# Mutating an antibody Fv against L-rhamnose mutarotase

The target is L-rhamnose mutarotase from Alphaproteobacteria: MGDLGLHVSGFVLRVRPGKTEEYKRRHAEIWPEMLRALRASGVVSYDIFLNEPNRMVFGHLFRRHALDPNVPEDPVIIRWRGYMADVLEMAGDQPLREPLEHVFHMEFDTGVHPDAVRDA

The starting Fv, numbered sequentially along each chain: VH: QVQLQQPGAELVKPGASVKLSCKASGYTFTDYPMNWVKQRPGQGLEWIGNINALTRWTHYNEKFKNKATLTVDTSSSTAYMQLSSLTSDDSAVYYCANLHGEDTYWGQGTLVTVSA VL: DIVMTQAAPSVPVTPGESVSISCRSSKSLKDPLGYNQLYWFLQRPGQSPQLLIYRASERASGVPDRFSGSGSGTAFTLRISRVEAEDVGVYYCLQDLESPKTFGAGTKLELK

Nothing here is measured in the lab; every structure and every effect comes from computational prediction.

## Step 1: light-chain L97I

Light-chain L97, in CDR-L3, makes a backbone hydrogen bond to target R25. With isoleucine there, predicted affinity is essentially unchanged, and the starting design remains the current lead. The bond survives, as one might expect of a main-chain interaction. A few contacts appear elsewhere, including heavy-chain N50 with target E29, without evident benefit.

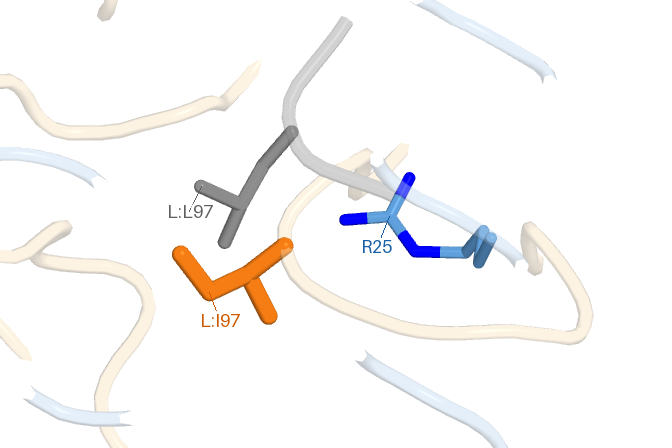
Light-chain L97I beside target R25, with the old side chain gray, the new one orange and target residues blue. Each close-up shows one of several predicted models, with close polar atoms joined by dashes; the discussion ignores those that don't recur across predictions.

## Step 2: heavy-chain T55L

Heavy-chain T55, in CDR-H2, has no consistent contact with the target. Leucine brings a large increase in predicted affinity, and this becomes the current lead.

L55 has no consistent contact either. Heavy-chain N50 and N52 gain hydrogen bonds to target E29 and the A28 backbone, while heavy-chain L54 leaves target L35. The loop may settle differently, but similar bonds bring no gain in step 1, so the contacts leave the result unexplained.

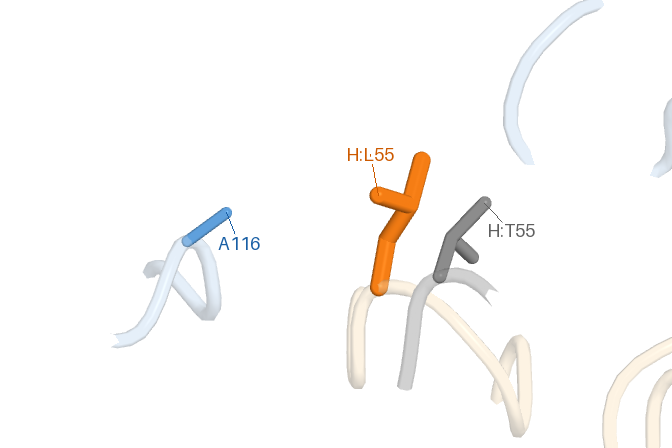
Heavy-chain T55L, shown with target A116.

## Step 3: heavy-chain W57F and H100Y, light-chain L97G

Heavy-chain W57 rests on target A28, heavy-chain H100 in CDR-H3 lies against target W31, P32 and E33 with a hydrogen bond to E33, and light-chain L97 holds its bond to target R25. Predicted affinity increases, and all three mutations are carried forward.

The Fv repositions. F57 still covers A28, Y100 keeps P32 and E33 along with the hydrogen bond, and G97 lets go of R25. Heavy-chain H59 moves from R25 to A28, heavy-chain L54 returns to target L35, and the heavy-chain N50 and N52 bonds disappear. No single mutation can be credited.

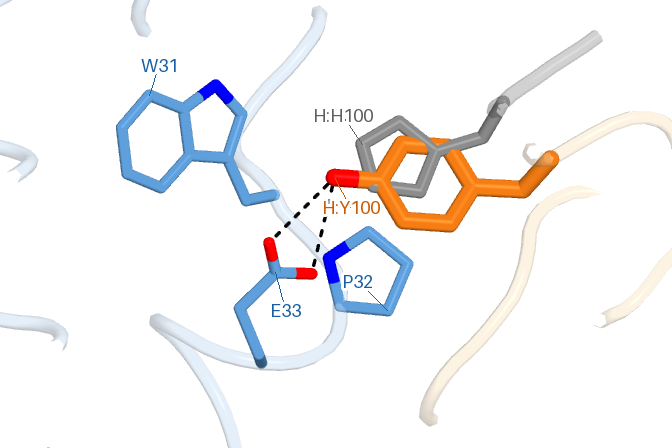
Heavy-chain H100Y with target W31, P32 and E33.

## Step 4: light-chain R55D

Light-chain R55, in CDR-L2, sits near the like-charged target R79 in the starting design but has no regular partner in the current lead. Reversing its charge decreases predicted affinity, so arginine stays. The aspartate forms no salt bridge to R79, and the binding orientation changes. The contacts offer no clear cause.

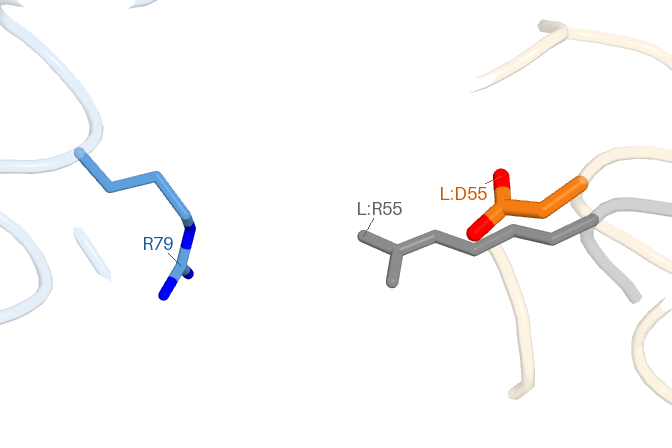
Light-chain R55D and target R79.

## Step 5: light-chain P32Y

Light-chain P32, in CDR-L1, nestles against target Y83 and D86. Predicted affinity decreases sharply with tyrosine, and the mutation is dropped. The complex can no longer be modelled with confidence, so any explanation is tentative: proline is compact and restrains the loop, and a bulky ring may spoil both fit and conformation.

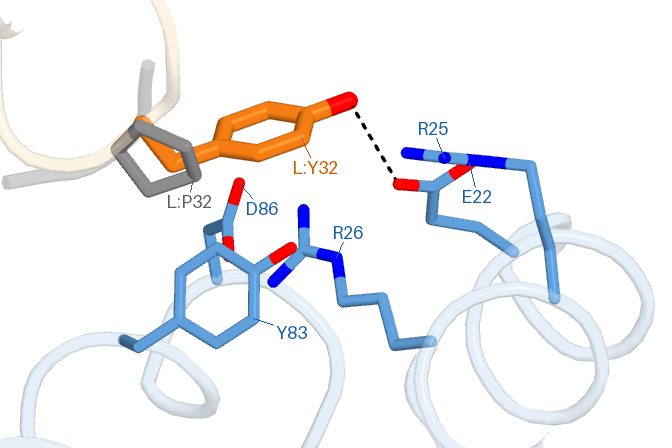
Light-chain P32Y with target E22, R25, R26, Y83 and D86.

## Step 6: light-chain L33I

Next door, light-chain L33 fits against target W31, R79 and Y83. Swapping it for its isomer decreases predicted affinity, and leucine is kept. Isoleucine reaches the same residues, so the contacts alone do not show why. Branching closer to the backbone may match this surface less well.

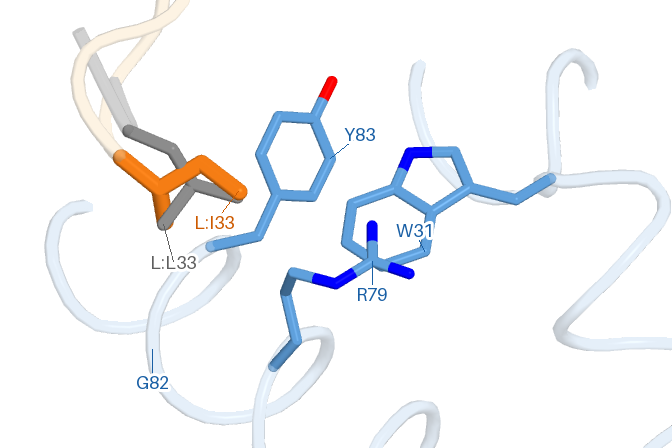
Light-chain L33I among target W31, R79, G82 and Y83.

## Step 7: light-chain D31L

Light-chain D31, also in CDR-L1, only grazes target Y83. The result of placing leucine here is a decrease in predicted affinity, and the current lead stands. The new side chain does lie against Y83, and heavy-chain Y100 picks up target W31, but light-chain L33 loses W31. The added hydrophobic contact may come at the cost of its neighbor's fit.

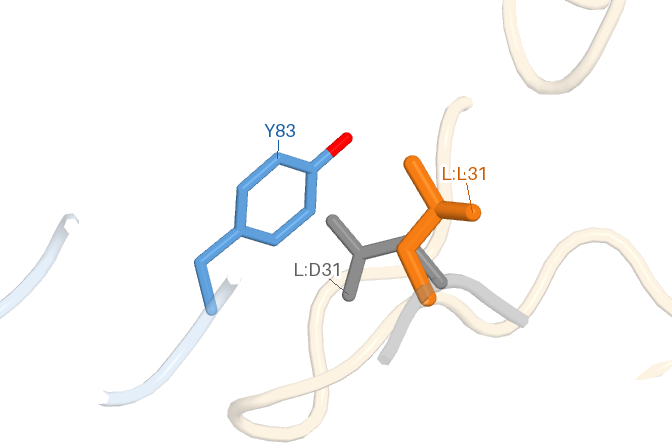
Light-chain D31L next to target Y83.

## Step 8: heavy-chain Y100M

Heavy-chain Y100 covers target P32 and E33 and hydrogen-bonds to E33. With methionine, predicted affinity decreases, so tyrosine is retained.

M100 merely brushes target E29, I30 and P32, the Fv moves, and heavy-chain Y32 loses its hydrogen bond to target R36. Tyrosine offers a flat face for the proline and a hydroxyl for the glutamate; a flexible thioether probably replaces neither.

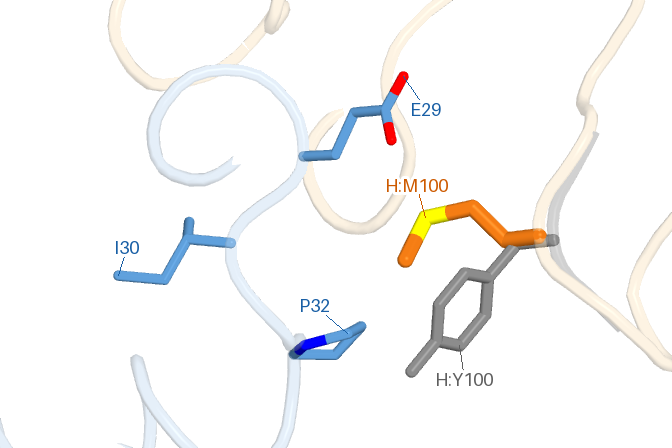
Heavy-chain Y100M with target E29, I30 and P32, the old binder superposed on the new pose.

## Step 9: light-chain L33P

Proline now replaces light-chain L33, the leucine lying against target W31, R79 and Y83. A large decrease in predicted affinity follows, and the mutation is discarded. No reliable binding mode emerges. Proline lacks leucine's reach, and directly after light-chain P32 it may also distort the loop.

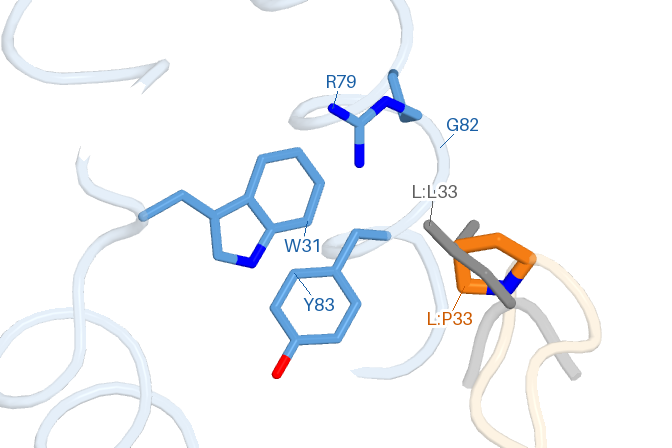
Light-chain L33P with target W31, R79, G82 and Y83.

## Step 10: heavy-chain T30W, N52Y and Y100H

Heavy-chain T30, in CDR-H1, skims target L35 and R39, heavy-chain N52 skims L35, and heavy-chain Y100 engages target P32 and E33. Together these mutations decrease predicted affinity greatly, and none is kept.

Y52 makes substantial contact with target E29, I30 and L35, including a bond to the I30 backbone. But W30 finds no partner, and H100 retains only P32. In the altered orientation, heavy-chain Y32 loses target R36, light-chain L33 loses target R79, and light-chain D96 approaches the like-charged target E29. The new contacts seem not to repay these losses, though the blame cannot be apportioned.

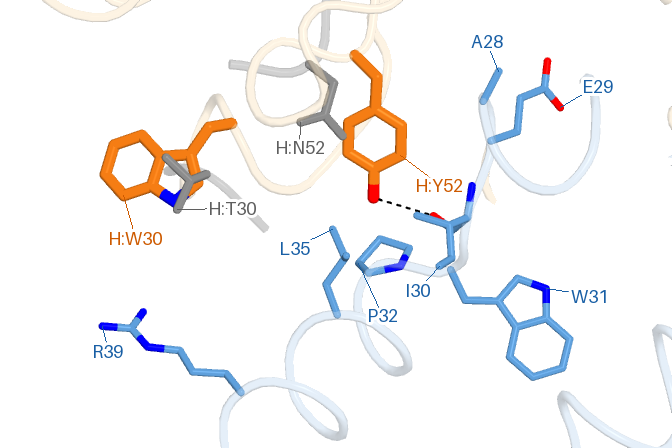
Heavy-chain N52Y and T30W, with target residues including E29, I30, L35 and R39.

## Step 11: light-chain L33D

This mutation puts a negative charge where light-chain L33 meets target W31, R79 and Y83. Predicted affinity decreases, leaving the current lead in place. D33 forms a salt bridge with R79 and still touches Y83, but gives up W31, and light-chain P32 loses target D86. Burying a well-shaped nonpolar group here appears to be worth more than pairing the charge.

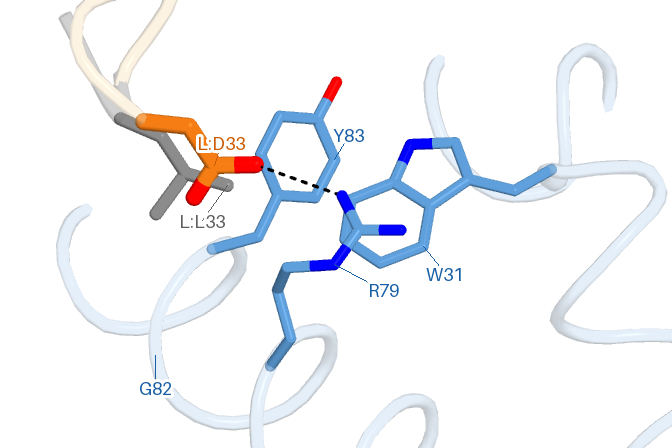
Light-chain L33D facing target W31, R79, G82 and Y83.

## Step 12: heavy-chain N52Q

Heavy-chain N52, in CDR-H2, makes only glancing contact with target L35. Lengthening it by one methylene increases predicted affinity, and the variant becomes the current lead. Q52 touches L35 just as lightly, with the other contacts unchanged, so they do not account for the gain.

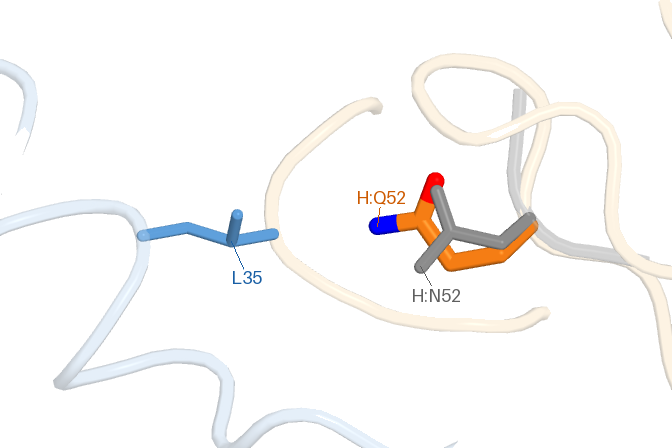
Heavy-chain N52Q near target L35.

## Step 13: heavy-chain T30R, Y100L and D103S

Heavy-chain T30 lies at the edge of target L35 and R39, heavy-chain Y100 engages target P32 and E33, and heavy-chain D103 in CDR-H3 has no lasting contact. Predicted affinity decreases steeply, and the combination is set aside.

R30 and S103 engage nothing consistently, and L100 keeps P32 but loses E33. As the Fv reorients, heavy-chain D31 loses its salt bridges to target R36 and R39, and heavy-chain Y32 its bond to R36. A new salt bridge from light-chain D96 to target R25 apparently cannot compensate. Losing tyrosine probably contributes, given step 8, but is not isolated here.

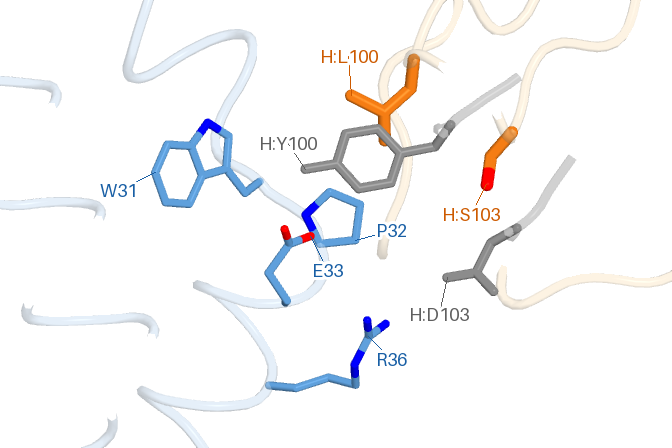
Heavy-chain Y100L and D103S with target W31, P32, E33 and R36.

## Step 14: heavy-chain F57R

The ring of heavy-chain F57, in CDR-H2, lies over target A28. Arginine decreases predicted affinity and is not adopted. It still reaches A28 but gains no charged partner, and a flexible, charged side chain is probably a poorer cover for a methyl group.

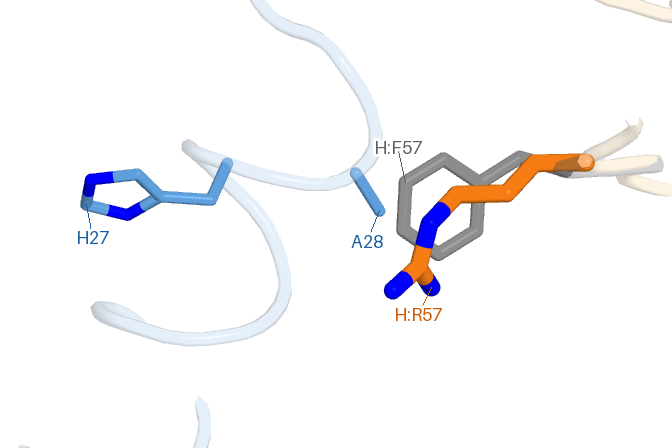
Heavy-chain F57R beside target H27 and A28.

## Step 15: heavy-chain D103I

Heavy-chain D103 makes no persistent contact with the target. On changing it to isoleucine, predicted affinity decreases, so aspartate stays. I103 is also out of contact, yet the Fv shifts. Despite new contacts with target E29 and P32, heavy-chain D31 loses target R39, heavy-chain Y32 loses target R36, and heavy-chain H59 leaves target A28. The aspartate may act indirectly, by shaping CDR-H3.

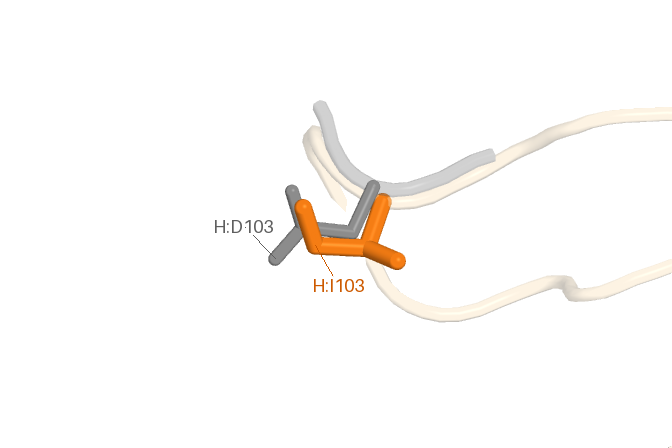
Heavy-chain D103I, the old binder superposed on the new pose, with no target residue near enough to draw.

## Step 16: heavy-chain L54Q and L55R, light-chain L33A

Heavy-chain L54 leans on target L35, heavy-chain L55 now lightly touches target H27 and I30, and light-chain L33 sits against target W31, R79 and Y83. The decrease in predicted affinity is large, and the current lead is retained.

In a rearranged complex, R55 forms a salt bridge with target D115, Q54 just reaches D115, and A33 falls out of contact. The bond from heavy-chain Y32 to target R36 also goes. Removing the leucines' nonpolar contacts likely outweighs the new ion pair, though their separate effects are unknown.

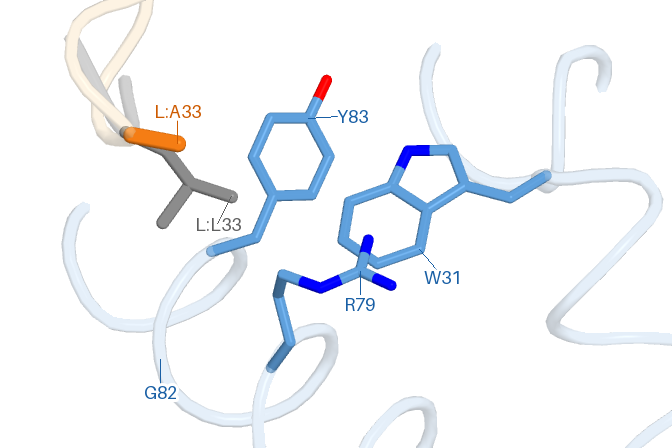
Light-chain L33A with target W31, R79, G82 and Y83.

## The final design

The best design comes from step 12 and carries heavy-chain N52Q, T55L, W57F and H100Y with light-chain L97G. Its predicted affinity is much higher than that of the starting Fv, and its interface is modelled with moderate confidence.

Final sequence: VH: QVQLQQPGAELVKPGASVKLSCKASGYTFTDYPMNWVKQRPGQGLEWIGNIQALLRFTHYNEKFKNKATLTVDTSSSTAYMQLSSLTSDDSAVYYCANLYGEDTYWGQGTLVTVSA VL: DIVMTQAAPSVPVTPGESVSISCRSSKSLKDPLGYNQLYWFLQRPGQSPQLLIYRASERASGVPDRFSGSGSGTAFTLRISRVEAEDVGVYYCLQDGESPKTFGAGTKLELK

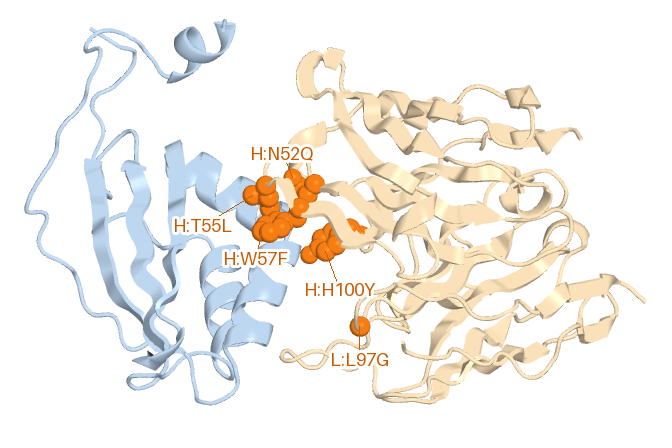
The final complex, target pale blue and binder pale orange, with side chains that differ from the start as orange spheres.

## What this target wants

The predictions favor a binder that grips the target's largely helical A28–R39 stretch with the heavy chain and the patch around target Y83 with CDR-L1.

On the heavy chain, that means an acid at 31 for target R36 and R39, and tyrosine at 32 for target P32 and R36. Tyrosine at 100 supplies a ring and a hydrogen bond for target P32 and E33. Leucine at 54 covers target L35, while an aromatic at 57, alongside H59, covers target A28. Heavy-chain L55 and Q52 are favored too, for reasons the contacts do not reveal.

On the light chain, the predictions favor proline at 32 against target Y83 and D86, and leucine at 33 against target W31, R79 and Y83, where even isoleucine falls short.

They disfavor bulk at light-chain 32, trading nonpolar contacts for charges, and changes that pull the heavy chain off target R36 and R39. Residues with little or no contact also deserve care: replacing light-chain D31, light-chain R55 or heavy-chain D103 each decreases predicted affinity.